Reading a minibinder interface, mutation by mutation

A glutamate in a surface loop offers both its side chain and its backbone to the binder at this site. It belongs to the target, a YhcH/YjgK/YiaL family protein from Paenibacillus, and its partner is a helical minibinder of 84 residues. All structures and outcomes here are computed from a structural model, so they are plausible predictions that no measurement has checked.

Target sequence: MIFSDLATWELEKALYPKALNRGLEYIRSTDFSTMAPGKHDIEGDLMFVMVQEPTTQSWEKQRPESHQTYIDIQYLIEGEELIKVARLTSEAVISEEDFASRDIAFYKTTSVESSILLLPGNFTVFYPSDIHRPVCSVKEGQKIKKVVIKIHKSLLEL

Starting binder: RPLTEEDLAILFDEEDEDFSEAVRLAIGQLEAAGRAGGDAAEQFEYMVDNYERRLDREKRRIIERLSPAQMAEVWRGLVAQARR

Mutations are always in the binder. Each design is made from the incumbent, the best design so far, and compared with it. Mutations carry forward only when their design becomes the incumbent.

What does Arg53Lys, in helix 3, do to the starting design?

Result: Computed binding goes down sharply. Binder Arg53 forms a salt bridge with target Glu65 and rests against Pro134, whereas the lysine variant cannot be placed reliably. Lysine keeps the charge, so arginine's reach or flat end group probably matters.

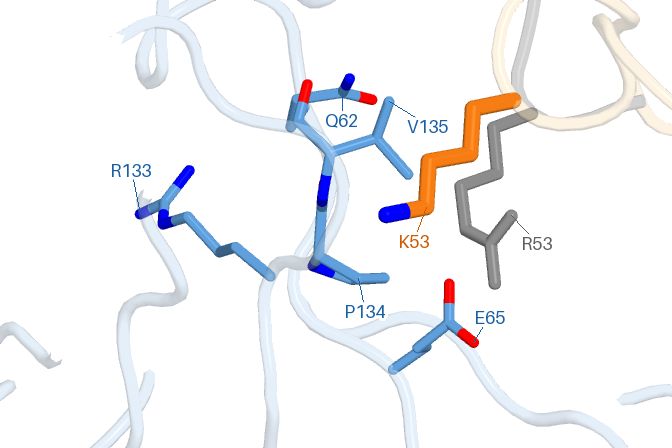
Arg53Lys is overlaid on the earlier pose near target Glu65 and Pro134, with the old side chain gray, the new one orange and target residues blue. The close-ups each come from a single predicted structure, whose polar contacts are dashed; some don't hold up in repeat predictions, and the text doesn't count them.

How does Arg60Tyr, in helix 4, fare?

Result: It is predicted to improve binding greatly, and this design becomes the incumbent. Binder Arg60 pairs with target Glu96 but also lies near the positive Arg63 and Arg102. Tyrosine still packs against Arg102, and relief from repulsion plausibly outweighs the lost salt bridge. Elsewhere, binder Glu21, Leu25 and Asp49 gain packing, while Tyr51 loses a hydrogen bond and Glu64 its salt bridge.

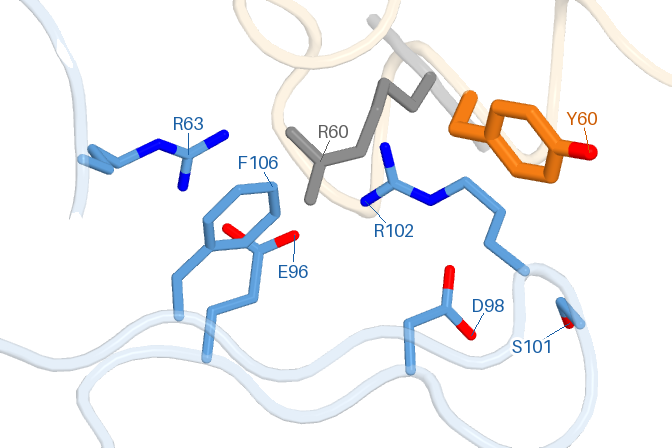
Arg60Tyr is shown with target Arg63, Glu96 and Arg102.

What follows from Gln29Asp, in helix 2?

Result: This design is a much poorer predicted binder. Binder Gln29 hydrogen-bonds to target Thr55 and to the backbone of Glu53, the loop glutamate. Aspartate keeps only the Thr55 bond, and binder Tyr46 shifts from the Glu53 side chain to its backbone. A shorter side chain with no hydrogen to donate seems ill suited to this loop.

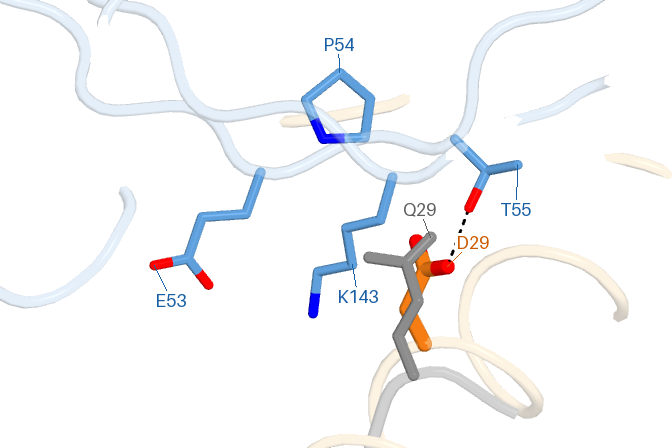
Gln29Asp is shown beside target Glu53 and Thr55.

And Gln29Trp at the same position?

Result: It is expected to reduce affinity severely. The model finds no dependable arrangement for the complex. A bulky indole probably cannot reproduce glutamine's hydrogen bonds to target Glu53 and Thr55.

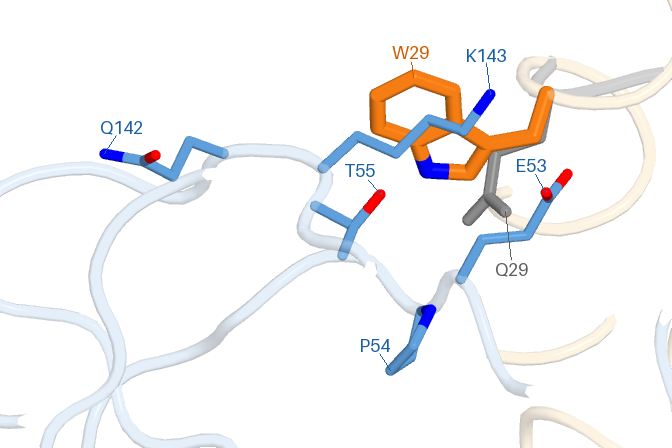
Gln29Trp is overlaid on the earlier pose near target Glu53, Thr55 and Lys143.

What happens with Tyr51Ser + Glu64Asn, in helices 3 and 4?

Result: Computed binding drops steeply, and the binder's placement becomes uncertain. Binder Tyr51 lies against target Pro54 and hydrogen-bonds to the Thr55 backbone, while binder Glu64 has no lasting contact. Serine is probably too small to do tyrosine's job, but either mutation could be responsible.

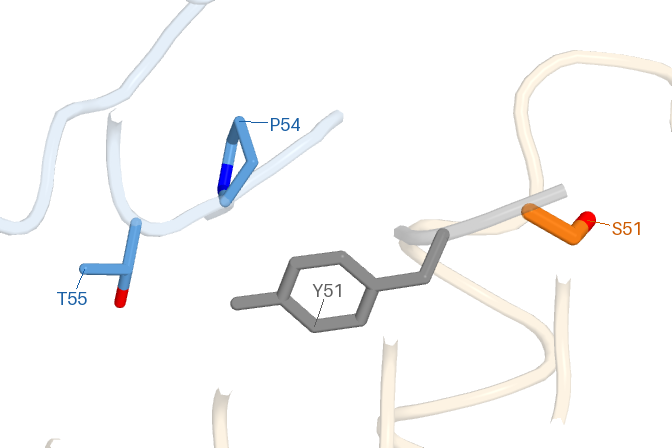
Tyr51Ser is shown with target Pro54 and Thr55.

What about Leu25Phe + Asp56Asn, in helix 2 and the loop after helix 3?

Result: The pair is predicted to impair binding. Phenylalanine covers target Thr55 and Gln57 just as leucine does, and binder residue 56 only grazes the target in either form. Binder Glu21, Asn50 and Arg57 lose packing, although Gln29 gains some against target Lys143. This suggests a shifted fit that cannot be assigned to either mutation alone.

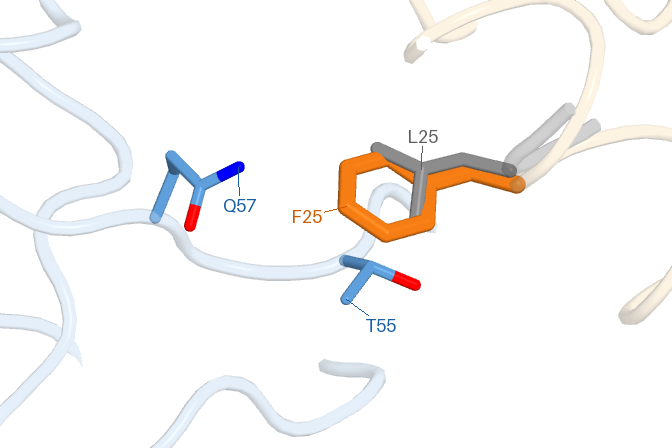
Leu25Phe is shown with target Thr55 and Gln57.

How does the model respond to Glu64Asp, in helix 4?

Result: The mutation is predicted to diminish binding greatly, leaving no trustworthy pose. Binder Glu64 has no stable partner on the target in the incumbent, so the contacts do not explain this outcome.

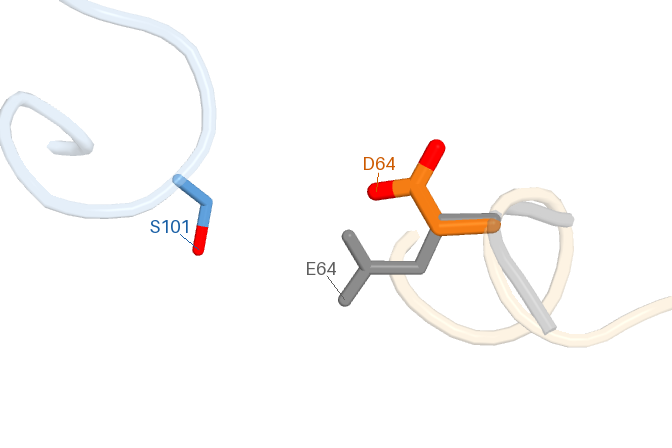
Glu64Asp is overlaid on the earlier pose near target Ser101.

What does Glu21Asp do in helix 2?

Result: It is expected to enhance affinity, and the design takes over as incumbent. Both acids form a salt bridge with target Lys61, though aspartate gives up the packing against it. The shorter side chain may hold the charge pair at a lower cost in flexibility, but the contacts show no clear cause.

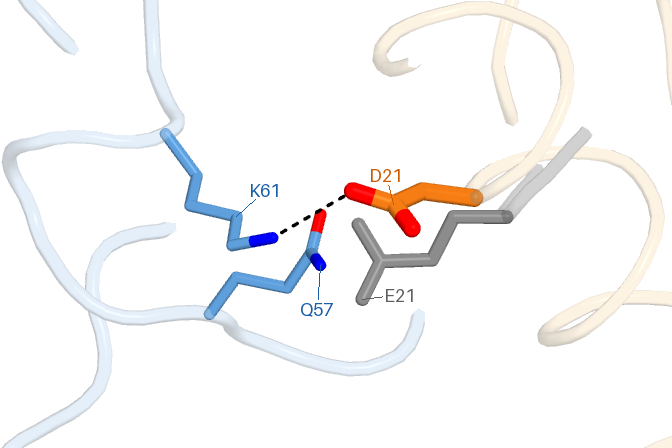
Glu21Asp is shown with target Gln57 and Lys61.

How does Leu55Phe + Tyr60Arg, in the loop after helix 3 and in helix 4, compare?

Result: Computed binding goes down. Binder Arg60 forms salt bridges with target Glu96 and Asp98 but again sits close to Arg63 and Arg102. The backbone of binder residue 55 also loses its hydrogen bond to target Arg102, while binder Glu52 and Glu64 gain salt bridges to it. Renewed repulsion would fit the earlier result at position 60, though the phenylalanine may contribute.

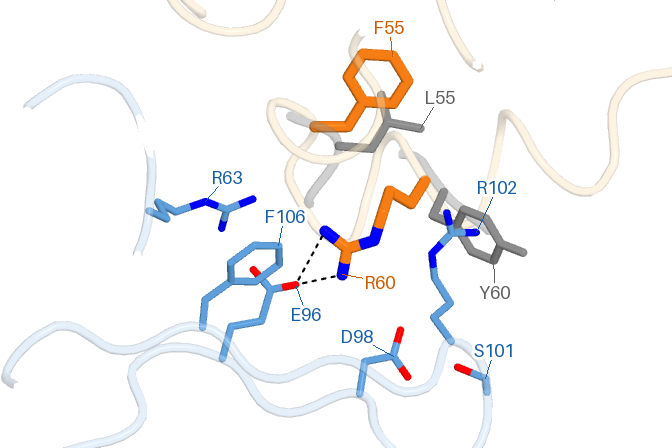
Leu55Phe + Tyr60Arg is shown with target Arg63, Glu96, Asp98 and Arg102.

What is the effect of Asp49Tyr, in helix 3?

Result: The design is a poorer predicted binder. Binder Asp49 touches target Gly38. Tyrosine keeps that contact, reaches Pro37 and bonds through its own backbone to target Gln52. These gains do not explain the decline, and they show that extra contacts need not improve a prediction.

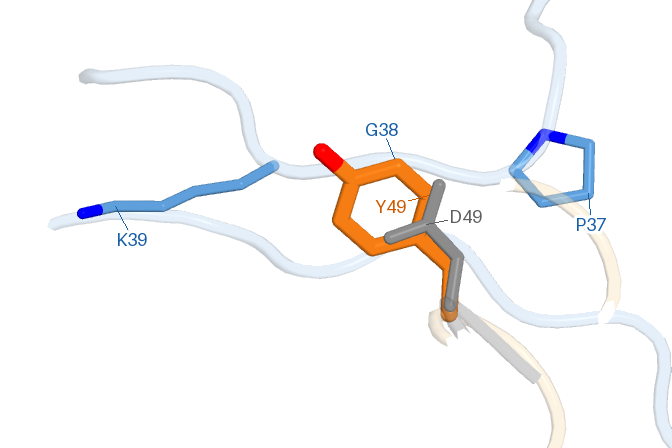
Asp49Tyr is shown with target Pro37, Gly38 and Lys39.

And Asp49Phe + Leu55Trp, in helix 3 and the following loop?

Result: Together they are expected to reduce affinity. Phenylalanine makes the same contacts as tyrosine at 49, and tryptophan keeps the bonds from the binder backbone to target Arg63 and Arg102. Binder Arg53, however, no longer rests on target Phe106. Both designs with a ring at 49 fall behind, hinting that a small or acidic residue suits it better.

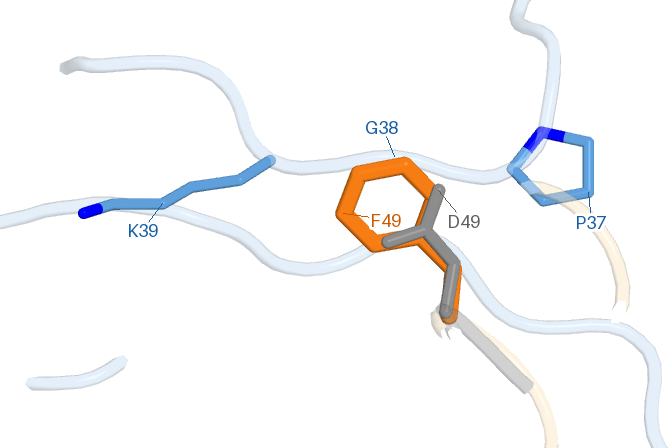
Asp49Phe is shown with target Pro37, Gly38 and Lys39.

What comes of Arg53Lys + Tyr60Lys, in helices 3 and 4?

Result: Computed binding falls a long way, and no reliable complex emerges. In the incumbent, binder Arg53 engages target Arg63, Glu65 and Phe106, and binder Tyr60 leans on target Arg102. Arg53Lys is already damaging alone in the starting design, and a positive charge at 60 may add repulsion.

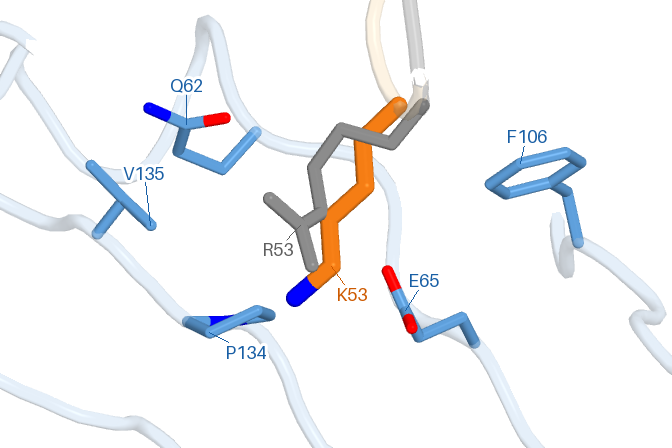
Arg53Lys is overlaid on the earlier pose near target Glu65, Phe106 and Pro134.

How does Asp21Tyr, in helix 2, turn out?

Result: It is predicted to impair binding severely. Tyrosine trades the salt bridge with target Lys61 for packing against Gln57. Binder Leu25 loses its own contact with that glutamine, and binder Gln29 loses a bond to the target Thr55 backbone. The ring appears to unsettle its neighbours, and a new salt bridge from binder Arg61 to target Asp98 does not compensate.

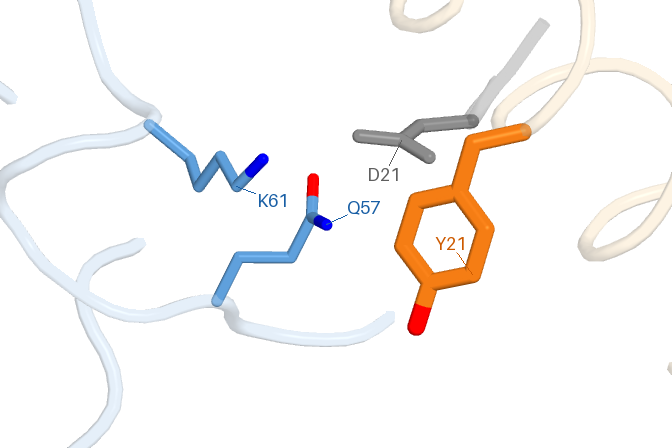
Asp21Tyr is shown with target Gln57 and Lys61.

What does Asn50Lys do in helix 3?

Result: This is a far poorer predicted binder, with no well-defined placement. Binder Asn50 hydrogen-bonds to the backbone of target Glu53 and nestles against Glu53 and Pro54. A long, charged lysine probably cannot match that close fit.

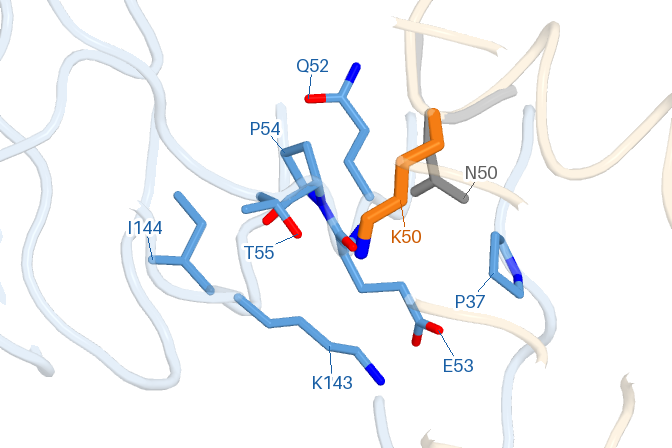
Asn50Lys is overlaid on the earlier pose near target Glu53, Pro54 and Lys143.

What about Asp56Leu, in the loop between helices 3 and 4?

Result: It is predicted to diminish binding greatly, and the model cannot settle on a pose. Binder Asp56 only brushes target Glu96 and Arg102, so its contacts explain little. Small polar residues often stabilize the start of a helix, a role leucine could not fill.

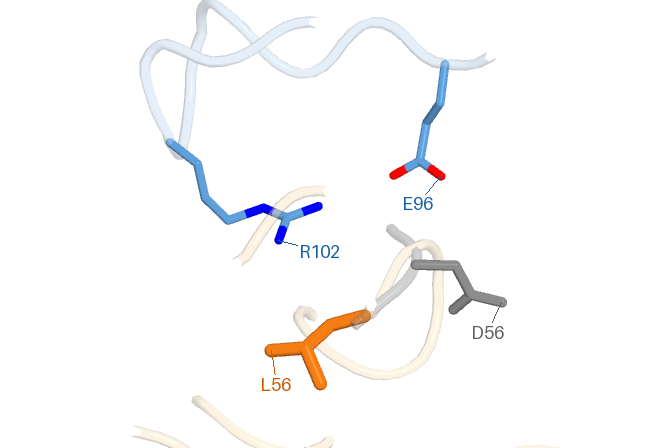
Asp56Leu is overlaid on the earlier pose near target Glu96 and Arg102.

How does Arg53Tyr, in helix 3, compare?

Result: Computed binding is essentially unchanged, and the incumbent stays. Tyrosine gives up the contacts with target Glu65 and Phe106 but packs against Val135, and its backbone still bonds to Arg63. Binder Arg61 also gains a salt bridge to target Asp98. Given the outcome with lysine, a large, flat group may matter more here than positive charge.

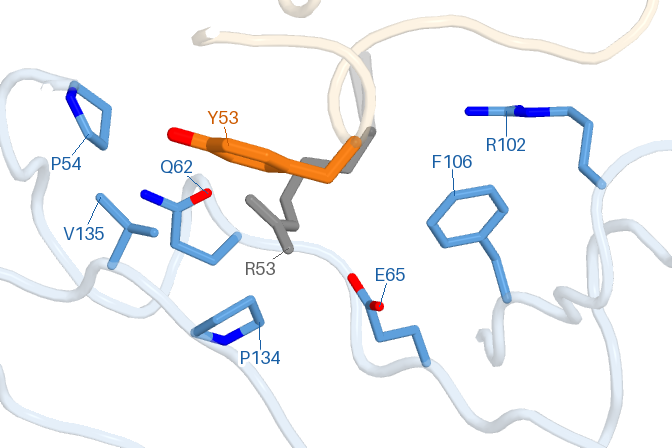
Arg53Tyr is shown with target Glu65, Phe106 and Val135.

What happens with Arg54His + Asp56Ser, in helix 3 and the following loop?

Result: The pair is predicted to boost binding, making this design the incumbent. Binder Arg54 hydrogen-bonds to target Gln57, whereas histidine bonds to Gln62. Serine, like aspartate, only skims target Glu96 and Arg102, and the backbone of binder Leu55 loses its bond to target Arg63. Histidine may suit the positive surroundings while serine preserves the loop, but neither is tested alone.

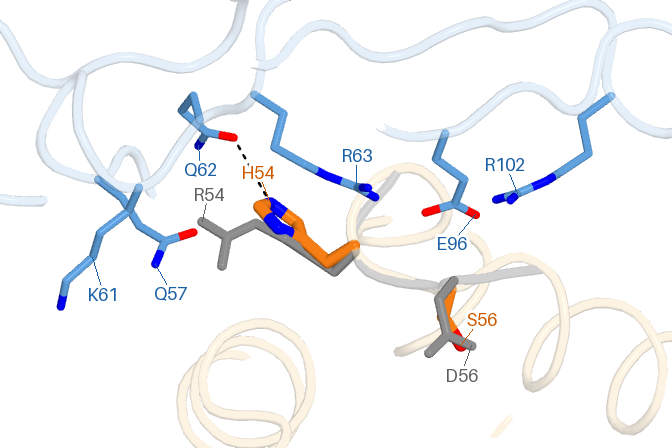
Arg54His + Asp56Ser is shown with target Gln57, Gln62, Glu96 and Arg102.

The best design overall carries Glu21Asp + Arg54His + Asp56Ser + Arg60Tyr. It is a far better predicted binder than the start, and its interface is modelled with confidence.

Final binder: RPLTEEDLAILFDEEDEDFSDAVRLAIGQLEAAGRAGGDAAEQFEYMVDNYERHLSREKYRIIERLSPAQMAEVWRGLVAQARR

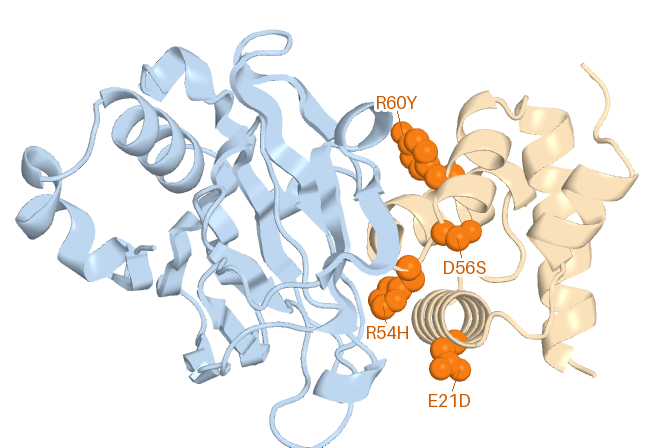
The final complex is shown with the target pale blue, the binder pale orange and the side chains that differ from the start as orange spheres.

Along the target loop from Glu53 to Gln57, the predictions favor neutral hydrogen-bonding groups and close packing. The binder supplies amides at Gln29 and Asn50, rings at Tyr46 and Tyr51, and an aliphatic side chain at Leu25. Nearby, binder Asp21 and Asp18 pair with target Lys61 and Arg63, and the shorter acid is preferred at 21.

At binder position 53, the predictions favor a large, flat side chain, either arginine reaching target Glu65 and Phe106 or tyrosine reaching Val135. They also favor an uncharged ring at 60 against target Ser101 and Arg102, and binder His54 together with Ser56. Binder Arg57 adds a salt bridge to target Asp98, while the backbones of binder Glu52 and Leu55 hold target Arg102.

In the binder, the predictions argue against positive charge at 60, lysine at 50 or 53, aromatic rings at 21, 29 or 49, leucine at 56, and aspartate at 29 or 64. Positions 56 and 64 call for care even though they make little or no contact with the target.